# Designing a minibinder against a Luteibacter universal stress protein

This site on the Luteibacter universal stress protein poses a mixed chemical problem. An exposed strand edge offers backbone hydrogen bonds, while around it hydrophobic side chains that favor burial lie close to charged ones that need water or a partner.

Target sequence: MKILIAIDGSATSLRALRFVLRHQVPAEGAQLTLIHVDAPLNGHIASYLDEASMAAYHARNGSAAMRRARTVLREADVPHGEVFRIGDAADEIASVAGRGRFDMIAMGSHGRGAVGSVLLGSVVRKVLERSKVPVVVVR

Starting binder sequence: MIKEKEAKVKIKKKYIAVTLKSKDGEEEVSAIAPLKKKTPDGTLNVKIKVSEDDGEEVVSDEVDEVLAGLKKEFKKVHKLAAKFFKFLD

At the start, the binder's third strand pairs with target Val135, Val137 and Arg139, and its helix lies against target Phe19, His23 and Pro134. Below, target residues are labelled as such, and all others belong to the binder. Every structure, gain, loss and neutral result here is computed rather than measured.

## E27R, E28K, S30T

Predicted affinity falls with E27R, E28K and S30T, and the binder cannot be placed reliably. Glu27 and Glu28 originally form salt bridges with target Arg22 and Arg139. Reversing both charges probably brings repulsion, though the change at Ser30 may contribute.

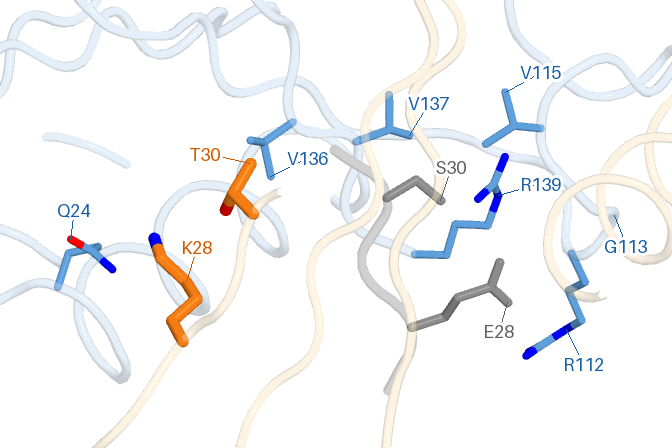
E28K and S30T overlaid on the earlier pose near target Val137 and Arg139, with old side chains gray, new ones orange and target residues blue. Each close-up shows one of several predicted models, with close polar atoms joined by dashes; the text counts only contacts that most of the models share.

## K10R, Y15T, E28Q

K10R, Y15T and E28Q lower predicted affinity and leave the binding mode uncertain. In the starting design, Lys10 hydrogen-bonds to the backbone of target Val115, and Tyr15 rests against that residue. Threonine may be too short to substitute, and neutral Gln28 cannot keep a salt bridge.

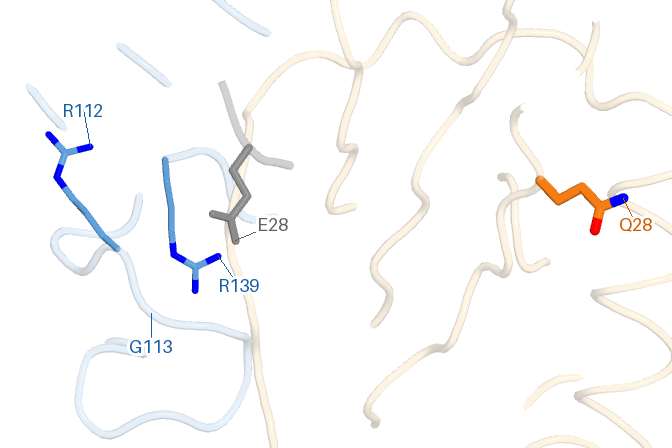
E28Q overlaid on the earlier pose beside target Arg112 and Arg139.

## K10R, S30P, I32V

With K10R, S30P and I32V, predicted affinity falls and no dependable complex emerges. Proline lacks an amide hydrogen, so it probably disrupts the pairing of Ser30 with target Val137. Valine also offers less bulk than Ile32 to target Val115, Leu128 and Val137.

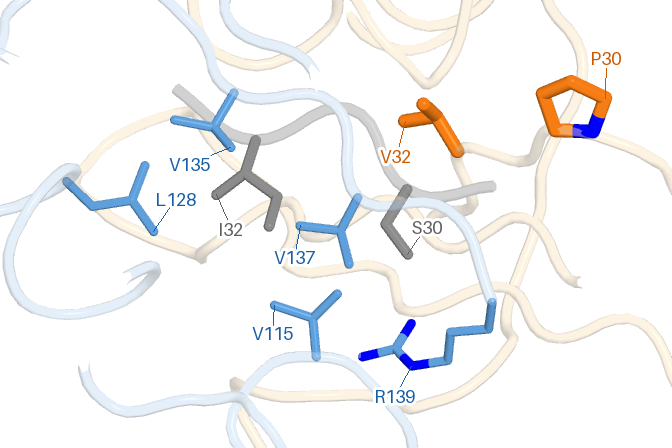
I32V and S30P overlaid on the earlier pose near target Leu128, Val135 and Val137.

## K14N, V18I, F87G

Predicted affinity rises with K14N, V18I and F87G, making this the working design. In the helix, Phe87's packing against target His23 gives way to a backbone hydrogen bond from Gly87. Asn14 grazes target Arg125 and Glu129, Ile18 makes no lasting contact, and Tyr15 leaves target Val115. No single edit can be credited.

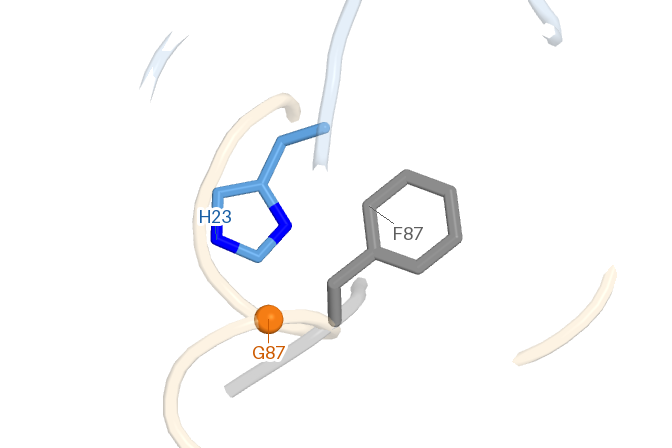
F87G beside target His23.

## E26L, S30A, F84L

E26L, S30A and F84L bring a sharp fall in predicted affinity, with no trustworthy pose. Glu26 is peripheral and Ser30 pairs through its backbone, so suspicion rests on Phe84. Leucine probably cannot fill the ring's place among target Phe19, His23, Gln24, Met104 and Val136.

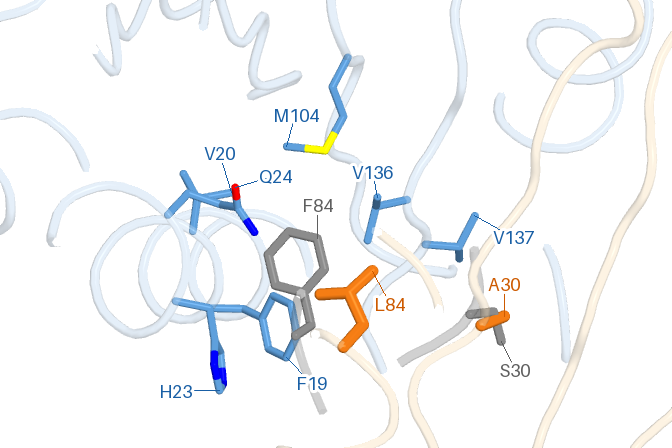
F84L and S30A with target Phe19, His23, Val136 and Val137.

## K8R, L80M, F84V

Predicted affinity falls steeply with K8R, L80M and F84V, and the binder's position is unresolved. Lys8 has no stable contact to lose, whereas Leu80 covers target Pro134. Valine is much smaller than Phe84 and poorly suited to a helix, a plausible cause.

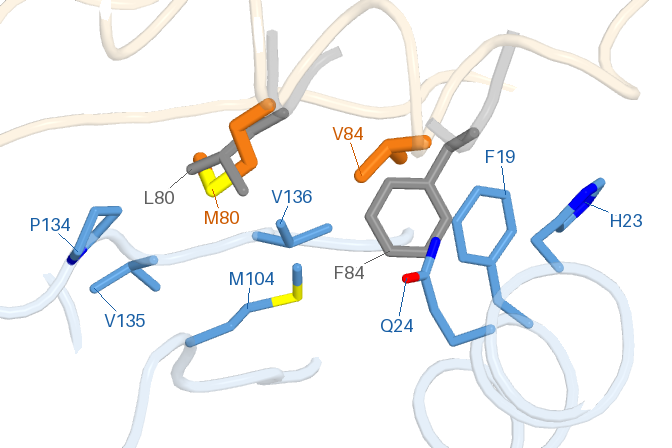
F84V and L80M with target Phe19, Met104 and Pro134.

## Y15M, E28D, L88S

After Y15M, E28D and L88S, predicted affinity is far lower and the pose indeterminate. In the working design, Tyr15 lies against target Leu120 and Leu128, and Leu88 against target Phe19. Both hydrophobic contacts may weaken, and the shorter Asp28 may reach target Arg139 poorly.

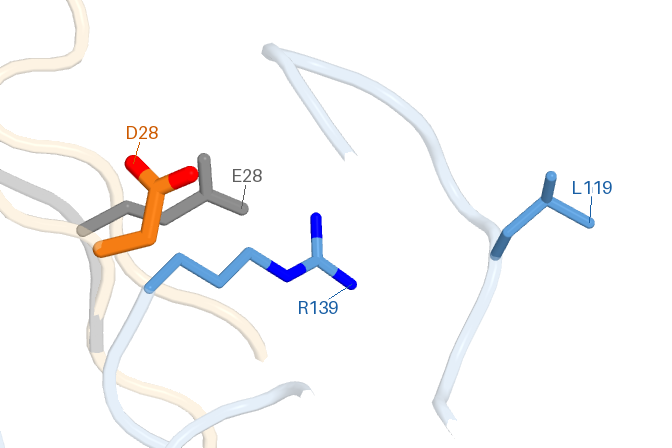
E28D near target Leu119 and Arg139.

## K10E, E26K, A33Q

K10E, E26K and A33Q raise predicted affinity and are carried forward. Where Lys10 only brushes target Ser117, Glu10 settles against target Ser117 and Val118 and hydrogen-bonds to the latter's backbone. Lys8 now engages target Gly116 and Pro34 meets target Ser131, while Lys76 leaves target Pro134. Lys26 and Gln33 make only glancing contacts, so the first strand's grip on the target loop is the likeliest explanation.

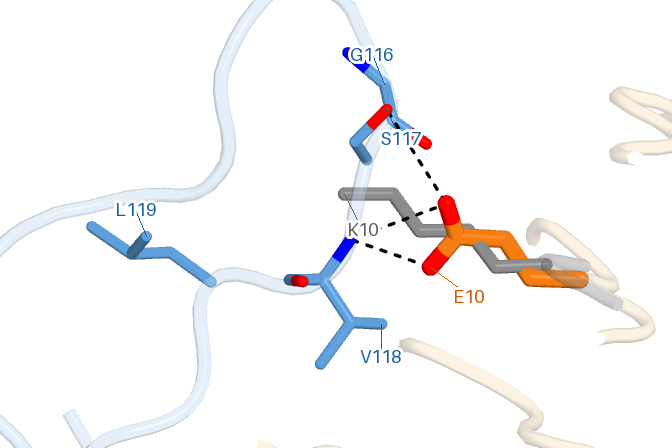
K10E beside target Gly116, Ser117 and Val118.

## V29I, S30Q, F84I

Predicted affinity falls with V29I, S30Q and F84I. On the third strand, Ile29 adds target Val138 and Gln30 adds target Val118. However, Ile84 loses the ring's contacts with target His23 and Met104, Leu88 leaves target Phe19, and Glu10 stops packing against target Val118. These losses apparently outweigh the gains.

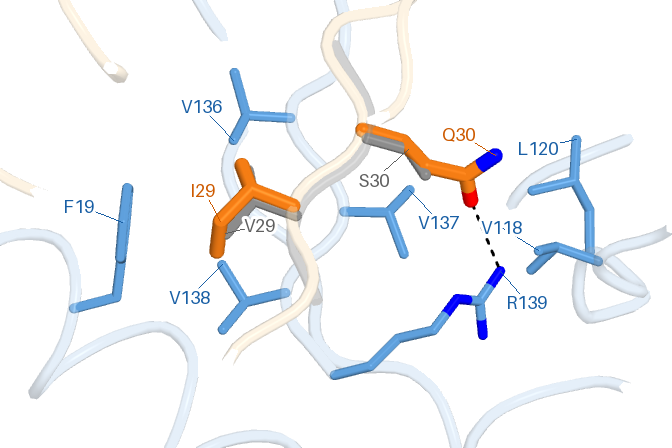
S30Q and V29I with target Phe19, Val118 and Val138.

## K26Q, I32G, Q33K

A large fall in predicted affinity follows K26Q, I32G and Q33K, with no well-defined complex. Lys26 and Gln33 are marginal, but Ile32 sits against target Leu120 and Leu128 and pairs with target Val135. Glycine removes that side chain and probably loosens the strand.

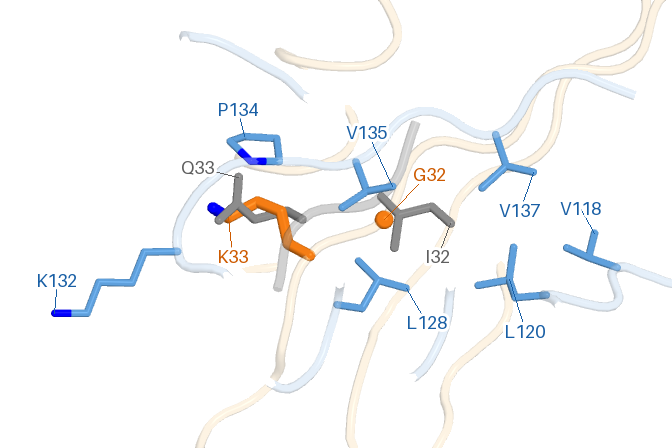
I32G and Q33K near target Leu120, Leu128 and Lys132.

## K38P, D61E, F85V

With K38P, D61E and F85V, predicted affinity rises, and all three join the working design. None of these loop or helix positions holds a target contact before or after, so contacts do not explain the gain.

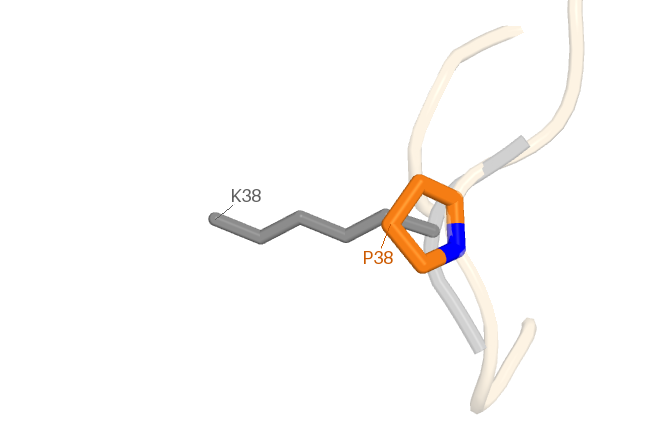
K38P, with no target residue close enough to draw.

## E10D, V29I, P34M

E10D, V29I and P34M reduce predicted affinity. The shorter Asp10 loses Glu10's hold on target Val118. Met34 keeps target Leu128 and adds target Glu129, but gives up proline's fit against target Ser131, Lys132 and Val133. Tyr15 and Lys36 also lose contacts. New ones from Ile29, Leu80 and Lys83 seem insufficient to compensate.

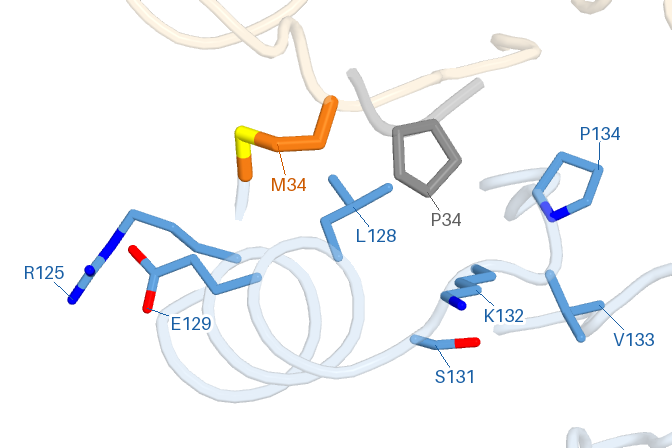
P34M among target Leu128, Glu129, Ser131 and Lys132.

## A7G, D64K, L67V

Predicted affinity holds about level with A7G, D64K and L67V, and the working design stays as it is. Neither the old nor the new residues engage the target steadily, which fits a neutral result.

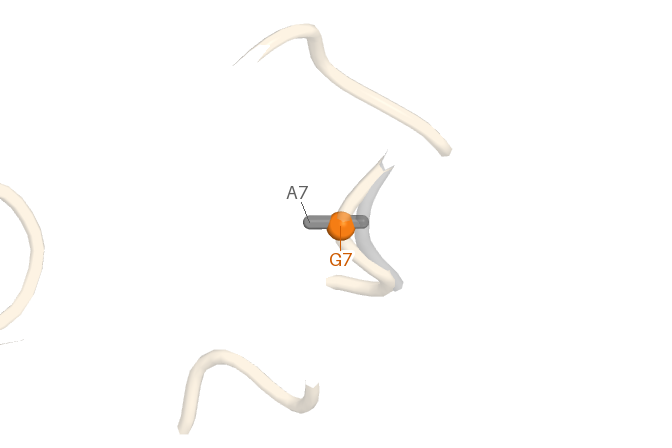
A7G, with no target residue nearby.

## V29T, T43S, D89S

V29T, T43S and D89S make predicted affinity fall sharply. Thr29 still meets target Phe19, as valine does, and the other positions stay off the interface. Burying a hydroxyl in a hydrophobic patch may be costly, but the contacts alone do not explain the drop.

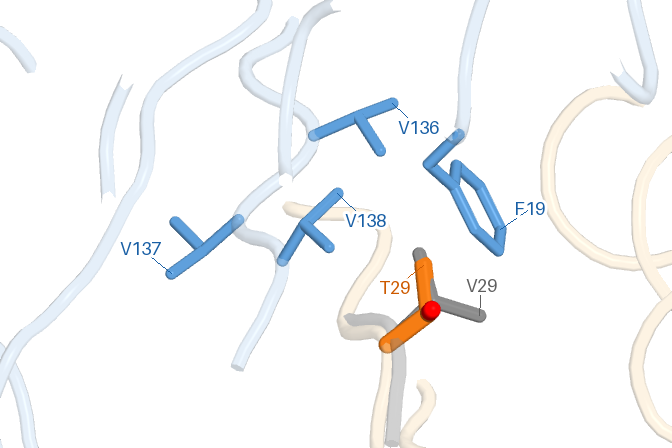
V29T near target Phe19, Val136 and Val138.

## Q33L, T39A, D41E

Predicted affinity rises with Q33L, T39A and D41E, which are all kept. Leu33 trades glutamine's hydrogen bond to the backbone of target Lys132 for nonpolar contact with target Pro134, and Ile32 gains target Val137. The two loop edits make no stable contact but could act indirectly.

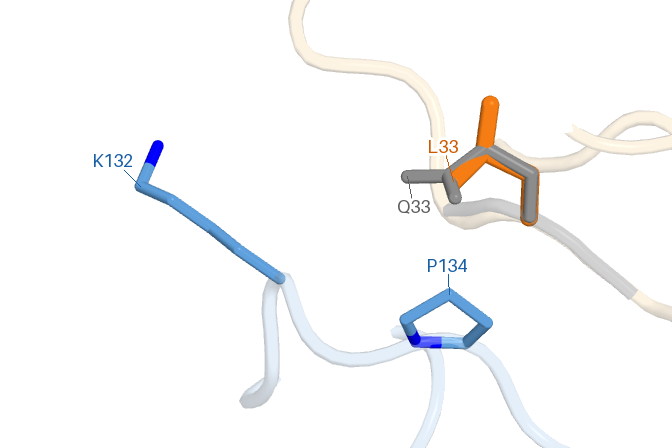
Q33L beside target Lys132 and Pro134.

## L33Q, P40K, L67V

L33Q, P40K and L67V leave predicted affinity essentially unchanged and are not adopted. Gln33 leaves target Pro134 and regains its bond to target Lys132, Phe84 loses target Gln24, and the loop edits remain off the interface. This suggests that leucine alone does not explain the preceding gain.

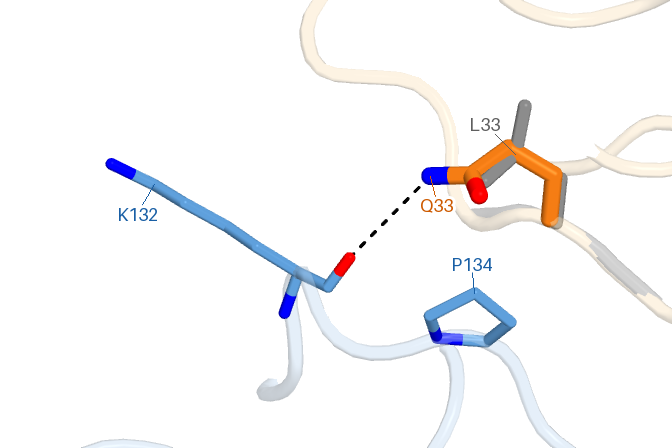
L33Q beside target Lys132 and Pro134.

## K8E, E10L, L88D

With K8E, E10L and L88D, predicted affinity falls a long way. Positions 8 and 10 release the target loop from Gly116 to Val118. Asp88 only skims target His23, where leucine covers both it and target Phe19. Losses in both regions probably contribute.

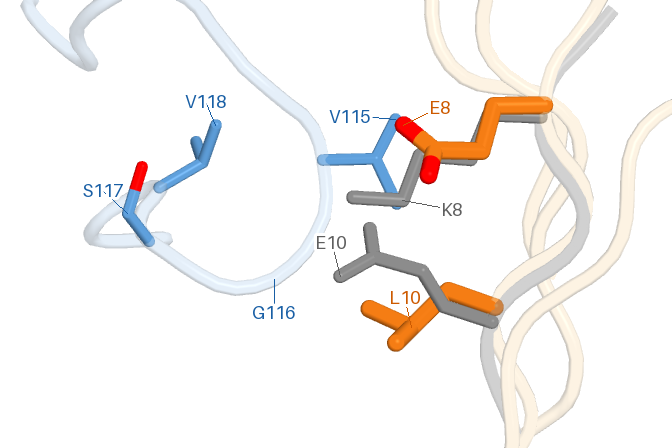
E10L and K8E near target Gly116, Ser117 and Val118.

## E27D, I32K, L88N

Predicted affinity falls heavily with E27D, I32K and L88N, and no pose is convincing. Lysine would put a charge where Ile32 meets target Leu128 and Val137, likely at a high desolvation cost. Asn88 makes another hydrophobic contact polar, and Asp27 may strain the salt bridge to target Arg22.

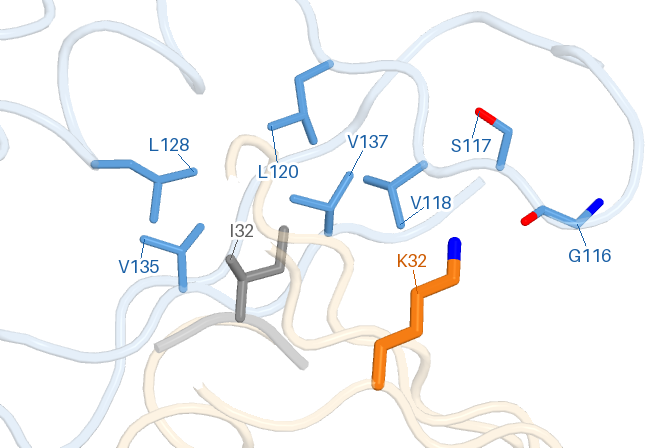
I32K overlaid on the earlier pose near target Leu128, Val135 and Val137.

## K5A, A39T, E57V

K5A, A39T and E57V greatly lower predicted affinity. None of these positions contacts the target steadily in either design, so the interface offers no explanation. An effect on the binder's own fold is possible.

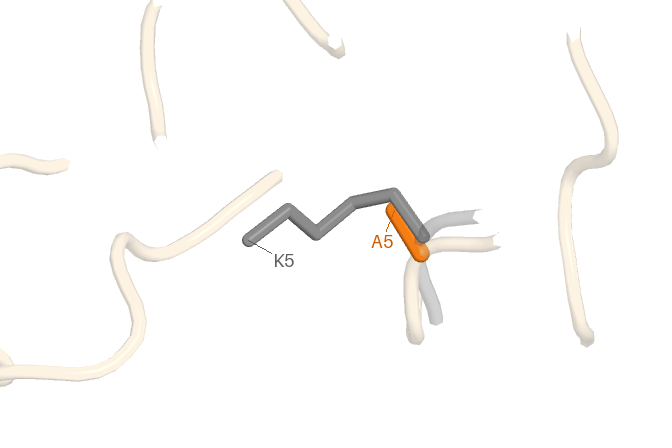
K5A, with no target residue in range.

## The resulting design

The best design is the one produced by Q33L, T39A and D41E, with predicted affinity far above the start and a confidently modelled interface. Relative to the start, it carries K10E, K14N, V18I, E26K, A33L, K38P, T39A, D41E, D61E, F85V and F87G.

Final sequence: MIKEKEAKVEIKKNYIAITLKSKDGKEEVSAILPLKKPAPEGTLNVKIKVSEDDGEEVVSEEVDEVLAGLKKEFKKVHKLAAKFVKGLD

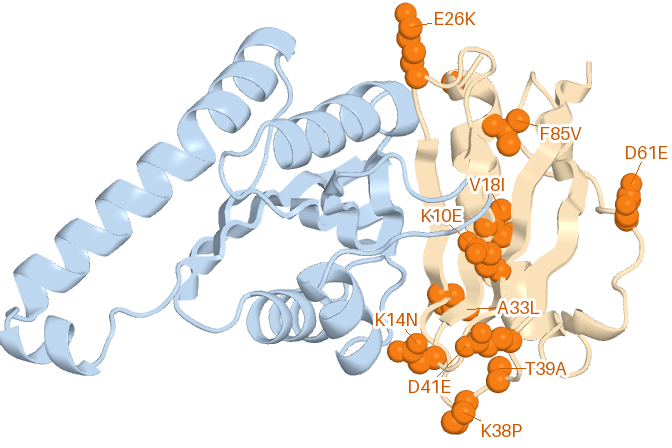
The final complex, with the target pale blue, the binder pale orange and side chains that differ from the start as orange spheres.

## What this target wants

The predictions favor a strand that pairs with target Arg139, Val137 and Val135 through binder positions 28, 30 and 32. Along it and just before it, they favor glutamates at 27 and 28 facing the target's arginines, valine at 29, a small serine at 30, hydrophobic isoleucine at 32 and proline at 34. Position 33 appears to accept leucine or glutamine.

Around this strand, they favor Lys8 and Glu10 hydrogen-bonding to the backbone of the target loop, and Tyr15 against target Leu120 and Leu128. In the helix, aromatic Phe84 and nonpolar Leu88 cover target Phe19 and His23.

Because edits come in groups, each preference is an inference. The predictions argue against proline at 30, shortening or removing the interface glutamates, aliphatic replacements at 84, and polar residues at 29, 32 or 88. Positions away from the interface also need care, since editing them can move predicted affinity either way.